# Reading the surface of CcmA with a two-helix minibinder

Let us begin with a phenylalanine. It stands on the open face of a beta sheet, with tyrosines for company and polar side chains all around. This surface belongs to our target, the cell shape determination protein CcmA from Candidatus Nealsonbacteria.

Here is the target: MPNISEEILTSKDIEKELETASEENREANFSNKIIQEINLSDRTINTGLTFAGAKILGPAYFSRAVINGNLNFEGATINTSLYLGEGTIKGELNCRGASIGEVLNLIGIIVEKNVNLEEAKIKGFLSLNKADIKGNVNSKKIVIQDSKSTTGIIRGDVYFQETKVKESVDFEEAYIDGLISFQKATIGGFLNLTNTDINDFLVLKDAVIKGEVKLEGLRCKEKIS

And here is our starting binder, 63 residues long: MTIDEFLDRMSDLDEEFNERMGEINRTGDFESDGPDSGRSLLKALTEEFNKAFDDIYDEFYSS

The predicted pose of the binder on its target:
């Protein structure tokens, strides 16, 4: 529904809040805002950032960004993709309940604490290839689905290839249209796939999982070890 | 194509995509909207890589 008082934030608006939040030594706050697009690639942000409940109409780029706090997308909608490749988040990455219309790309990211993707919905793929997560990855009830468009299909896959997770990875009750690969991953705690629904392959080849691997109720086409 | 080869090719393509995307983000013109703008170059790159991903999928699942 259109609202005359609602503004779509631009790069200028983002820069103003980043400056103000830094001066006030507080988290930059974009909660419940409508944002055209985000490009904070190669930036060092002195505070955390929250986009909780925000509606981001275009792509969000944080490639190689350094966030000196939490990065929060809880309940946010990103119409296309979120790119956090090779970035560093000194706090937690929170995408609980977020909706991402294409890709969540976390290739090579360093997250100093937890990654929360509980109940997130991604219509494309999730990649944590070569990421280094110092806490847990919580993906309980995550939904990963194929995206169909006139320019092609983005398959609903999950990639943890060569990923390092210091603690546990949890996909309990997740739904994945495609495959999930932990090939060459190292997981310091448990891997929970209890009641996980994977329409294609589960790949565990060369994975090192130091805790329990929980597979009760798992449904997949084939498990590849 | 084996599952190992498929996963390797997907990983390599993902890495190349992120490298080229990063270059555009670092050097592109985001103040304009012309065909050589950063925004237009990122859109074109994304379309190129979506097709390349789809081509790899087609090869794997047709074999």

The phenylalanine is target F125, and its companions include target Y83 and Y159. All the structures and binding outcomes we will discuss come from computation, with none measured in the laboratory. Each variant is built on the best design so far and compared with it, beginning with the starting binder.

## 1. L7I

We start in helix 1 with L7I, and predicted binding is sharply reduced. The leucine rests against target Q161, S181 and V203, with a backbone hydrogen bond to Q161. With isoleucine, the binder cannot be placed reliably. Since the two side chains are isomers, shape probably matters here: isoleucine branches closer to the backbone.

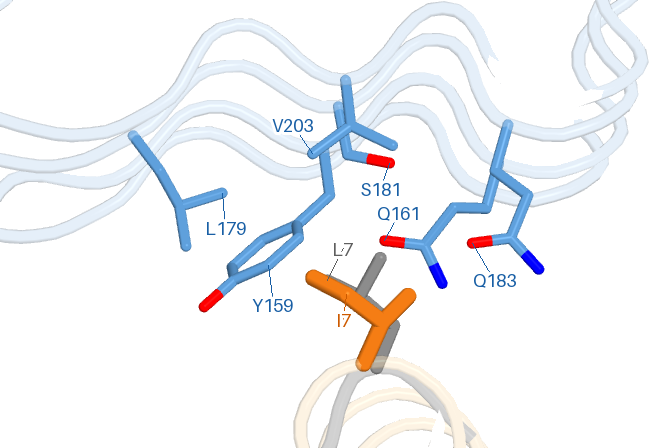
L7I beside target Q161, S181 and V203, with the old side chain gray, the new one orange and target residues blue. Each close-up shows one of several predicted models, with close polar atoms joined by dashes; only those that persist from model to model count as bonds in the text.

## 2. Y57N

Over in helix 2, Y57N brings a large predicted loss. The tyrosine lies against target R155 and D157 and hydrogen bonds to D157 and Y159. Asparagine can form hydrogen bonds too, but it may be too short to reach these partners. We have no dependable structure in which to check.

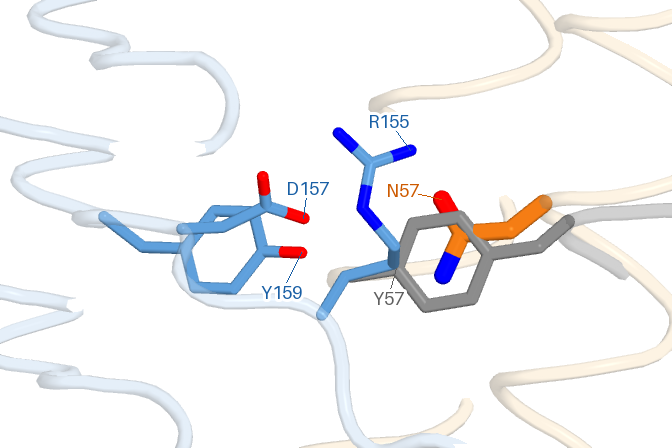
Y57N near target R155, D157 and Y159.

## 3. M21L and Y57D

Now take M21L with Y57D: the predicted effect is strongly negative. We replace a helix 1 methionine that touches target Y61 and Y83, and we put an acid where the binder meets target D157. Charge repulsion is plausible, but the complex is uncertain and either substitution could be responsible.

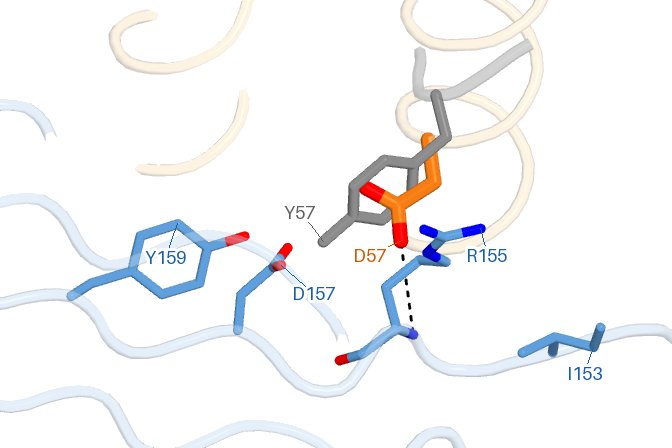
Y57D with target I153, R155, D157 and Y159.

## 4. T46Y and D58Y

The pair T46Y and D58Y is predicted to impair binding severely. In helix 2, T46 only grazes target Y83, and D58 has no lasting partner. No convincing arrangement emerges with the tyrosines, so the contacts leave this loss unexplained.

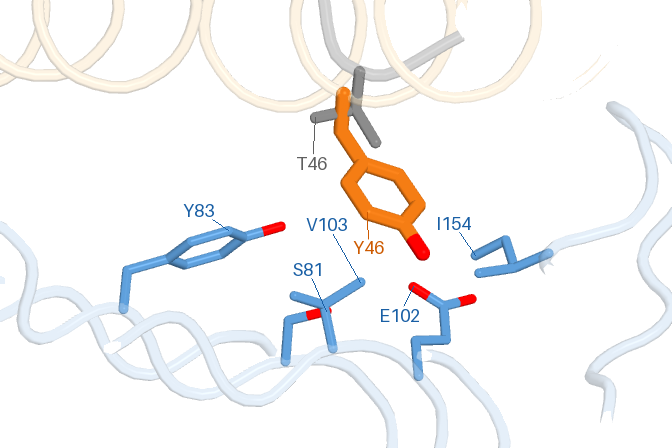
T46Y amid target Y83, E102, V103 and I154.

## 5. L7F and F60M

With L7F and F60M, the binder is predicted to bind much more weakly. A ring may crowd the leucine's place by target S181 and V203, while methionine gives up the aromatic pairing of binder F60 with target F201. Both remain guesses, because this variant's position on the target is unresolved.

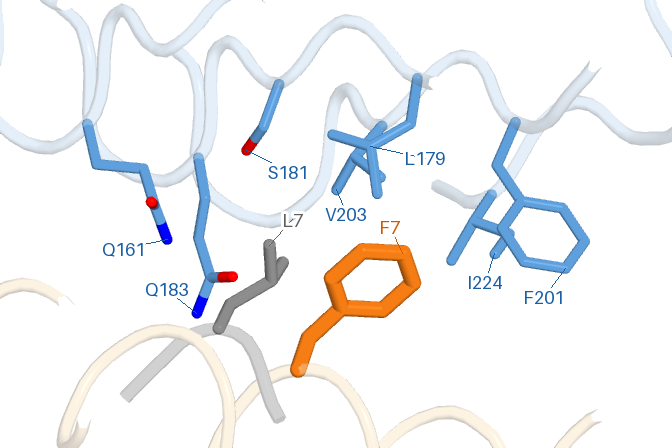
L7F facing target Q161, S181, F201 and V203.

## 6. Y61I

Next comes Y61I, for a large predicted loss. This binder tyrosine, at the end of helix 2, leans on target D200 and hydrogen bonds to it. Isoleucine has neither the reach nor the hydroxyl, which may be why no trustworthy complex results.

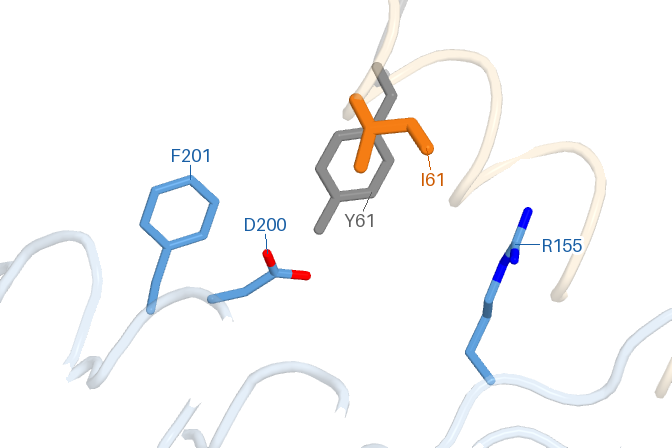
Binder Y61I beside target R155, D200 and F201.

## 7. M21F

What about M21F alone? Predicted binding is greatly reduced. Methionine can bend to follow the rings of target Y61 and Y83, and a stiff, bulky phenylalanine presumably adapts less well. The new contacts are too uncertain to describe.

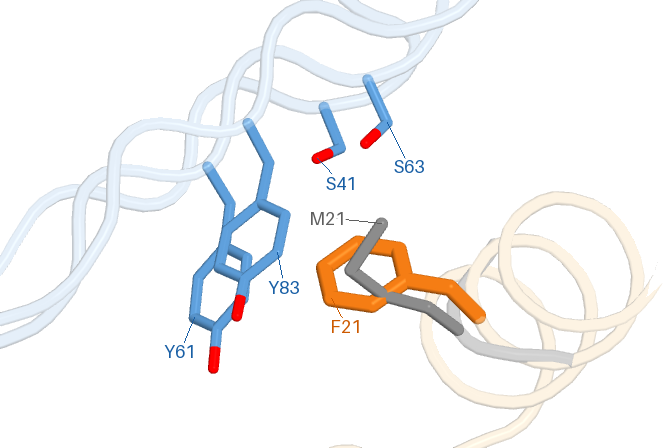
M21F among target S41, Y61, S63 and Y83.

## 8. L42I and Y57K

Combining L42I with Y57K has a strongly negative predicted effect. Binder L42 ordinarily touches target Y61, and lysine at 57 trades the ring for a positive charge near target R155. We get no reliable placement and cannot divide the blame, although every replacement of Y57 so far accompanies a large predicted loss.

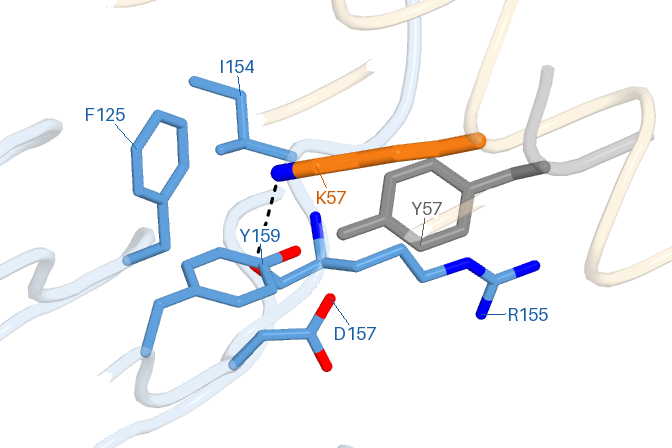
Y57K with target I154, R155, D157 and Y159.

## 9. M10F

Back in helix 1, we have M10F, and predicted binding is greatly improved. The methionine only brushes target Y159, whereas phenylalanine settles against both Y159 and F125. Binder S11 also gains a hydrogen bond to target Q161. The likely lesson is that a ring covers aromatic surface that methionine leaves underused. We carry M10F forward in the best design so far.

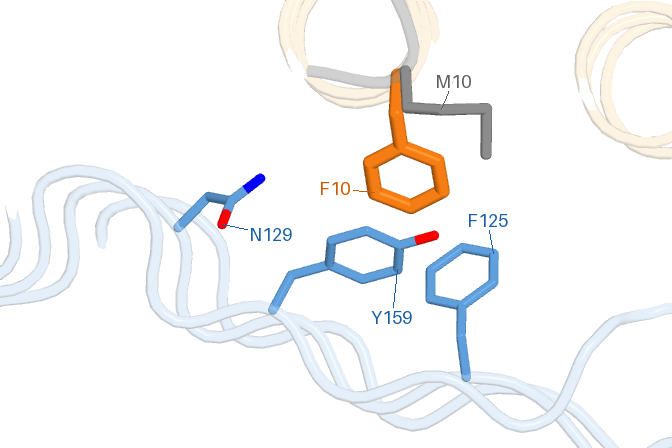
M10F beside target F125, N129 and Y159.

## 10. F10W and M21W

The tryptophan pair F10W and M21W produces a large predicted loss. W10 keeps target F125 and Y159, adds S127 and hydrogen bonds to Y159. W21 keeps target Y61 and Y83 and adds S63. So the contacts alone do not explain the result. Perhaps one or both larger rings fit only with strain.

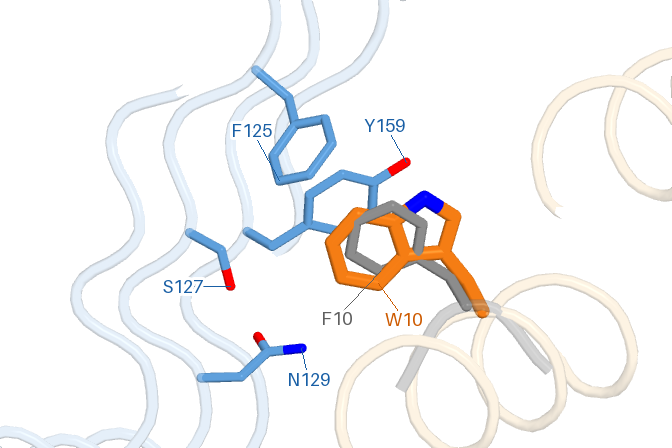
F10W against target F125, S127, N129 and Y159.

## 11. I3R and F53Q

A variant with I3R and F53Q is predicted to bind more weakly. R3 retains the contact with target I224, reaches F201 and forms a salt bridge with E222. Binder position 53 leaves target F125 and hydrogen bonds to Y159 instead, and the whole binder sits differently. New polar bonds may not repay the lost aromatic packing, though the shift clouds that reading.

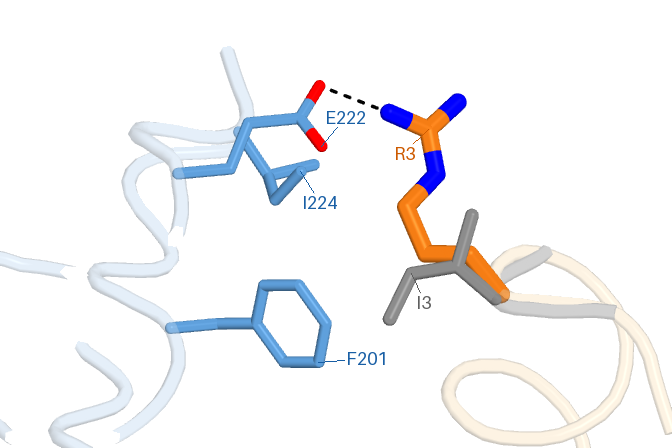
I3R near target F201, E222 and I224, with the old binder laid onto the new pose.

## 12. R26F and F53M

Put R26F together with F53M, and predicted binding is reduced. At binder position 26, we remove a positive charge near target R64 and exchange contact with target D42 for N39 and S41. M53 loses hold of target F125, which binder F49 now touches. Elsewhere, binder F30 meets target N39, and binder E31 hydrogen bonds to target S11. Removing F53 is the common thread with the previous variant, but neither isolates it.

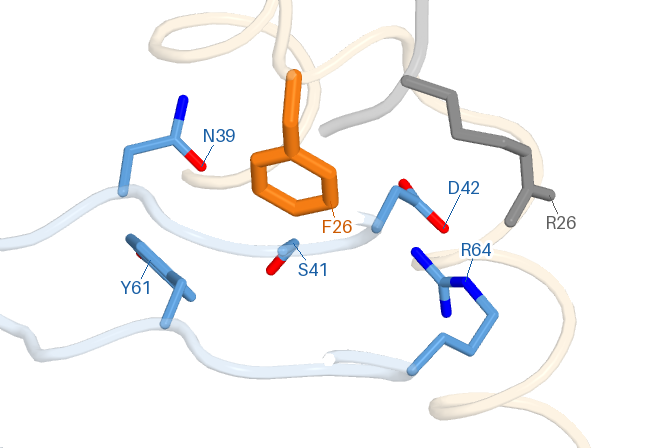
R26F with target N39, S41, D42 and R64.

## 13. D14Q and F17Y

In the middle of helix 1, D14Q and F17Y are predicted to impair binding greatly. Q14 keeps the aspartate's hydrogen bond to target S127 and touches F125, but loses the bond to N105. Y17 stays on target Y83 and adds a hydrogen bond. Meanwhile, binder N18 leaves target I107 to bond with N105, and binder S11 loses target Q161. This reshuffled polar network may be the cost.

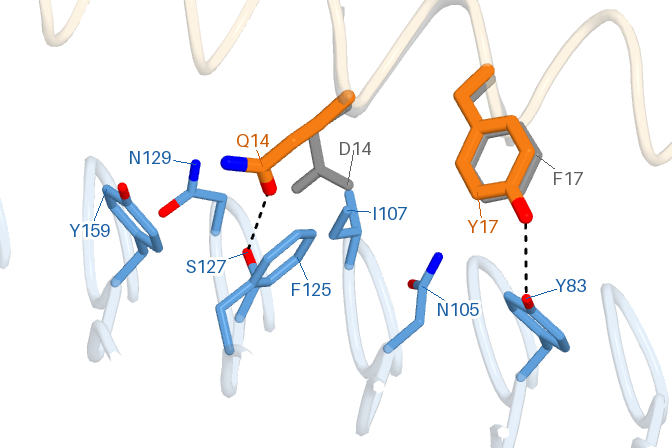
D14Q and F17Y opposite target Y83, N105, I107, F125 and S127.

## 14. F10L and N18F

For F10L with N18F, the predicted effect is strongly negative. L10 still reaches target Y159 but no longer F125. F18 spreads beyond target I107 onto S63, Y83, G85 and N105, while the hydrogen bonds from binder S11 to target Q161 and binder D14 to target S127 disappear. The broader packing apparently cannot make up for what is lost.

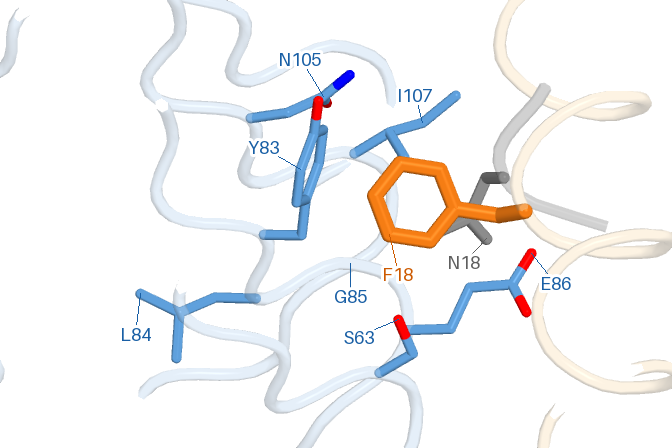
N18F over target S63, Y83, G85, N105 and I107.

## 15. G22A and D54S

With G22A and D54S, we see a predicted gain. A22 remains at the fringe of target D42 and R64, now skimming S63 too, and S54 only grazes target I153. Elsewhere, binder I3 picks up target V203 and binder N50 picks up target I154. Alanine may steady helix 1, as it favors helices more than glycine does, but we cannot credit either substitution alone. Both join M10F in the best design so far.

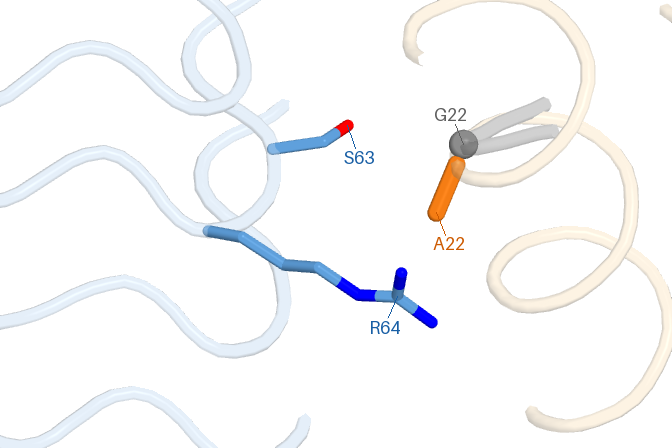
G22A near target S63 and R64.

## 16. T46I

T46I leaves predicted binding essentially unchanged. Isoleucine makes real contact with target Y83, which threonine scarcely reaches, yet that extra nonpolar contact seems to add little. We keep the threonine.

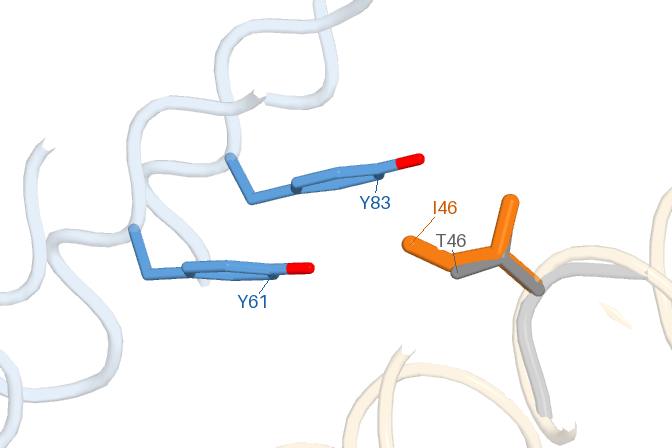
T46I beside target Y61 and Y83.

## 17. I3T and D4E

At the start of helix 1, I3T and D4E give no clear predicted gain or loss. T3 holds target I224 but lets go of V203. E4 lacks the aspartate's hydrogen bond to target Q183 and its salt bridge with K205. Such bonds may be worth little at an edge, where water competes for them. Neither substitution is retained.

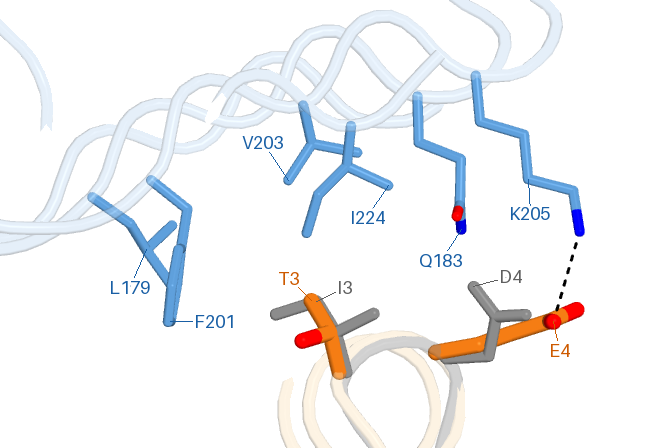
I3T and D4E with target Q183, V203, K205 and I224.

## 18. L42A

After L42A, predicted binding is about the same. Alanine nearly loses touch with target Y61, binder M21 comes away from target Y83, and the hydrogen bond between binder N25 and target N39 now involves the backbone. This end of the interface appears able to adjust. The leucine stays.

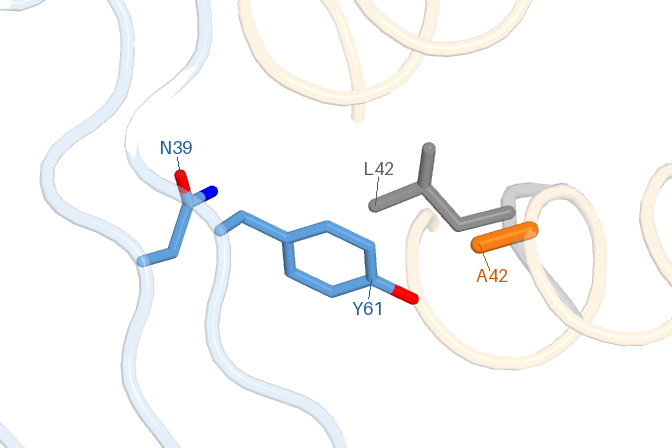
L42A near target N39 and Y61.

## What this target wants

The overall best design is variant 15, carrying M10F, G22A and D54S. It is predicted to bind far more tightly than the starting binder, with a confidently modelled interface.

Here is its sequence: MTIDEFLDRFSDLDEEFNERMAEINRTGDFESDGPDSGRSLLKALTEEFNKAFSDIYDEFYSS

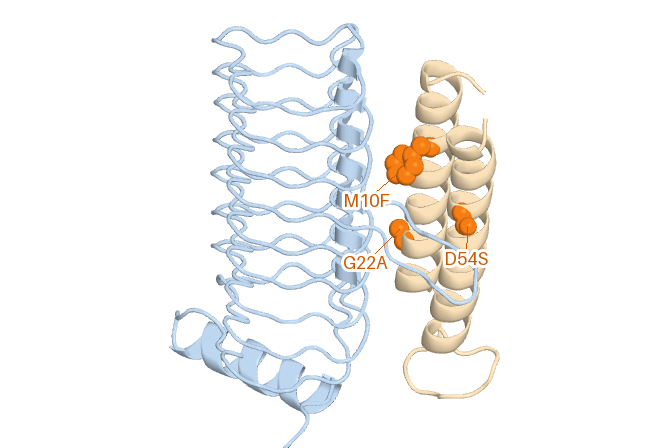
The final complex, with the target pale blue, the binder pale orange and the side chains changed by M10F, G22A and D54S as orange spheres.

So we return to target F125. The predictions favor covering it and Y159 with a phenylalanine at binder position 10, our clearest single gain, probably supported by binder F53. They also favor leucine at 7, a flexible methionine at 21, and tyrosines at 57 and 61. In the final model, both tyrosines rest on target R155, and binder Y61 supplies the hydrogen bond to target D157.

On the less direct evidence of paired substitutions, the predictions favor keeping the binder's short polar D14 and N18 and its aromatic F17 and F60, along with A22 and S54 together. Binder positions 3, 4, 42 and 46 tolerate some change.

What they argue against is beta branching at 7, a bulky ring at 21, and removing the tyrosines at 57 and 61. They also caution us against adding contacts at the expense of the packing on target F125 or the hydrogen bonds around it.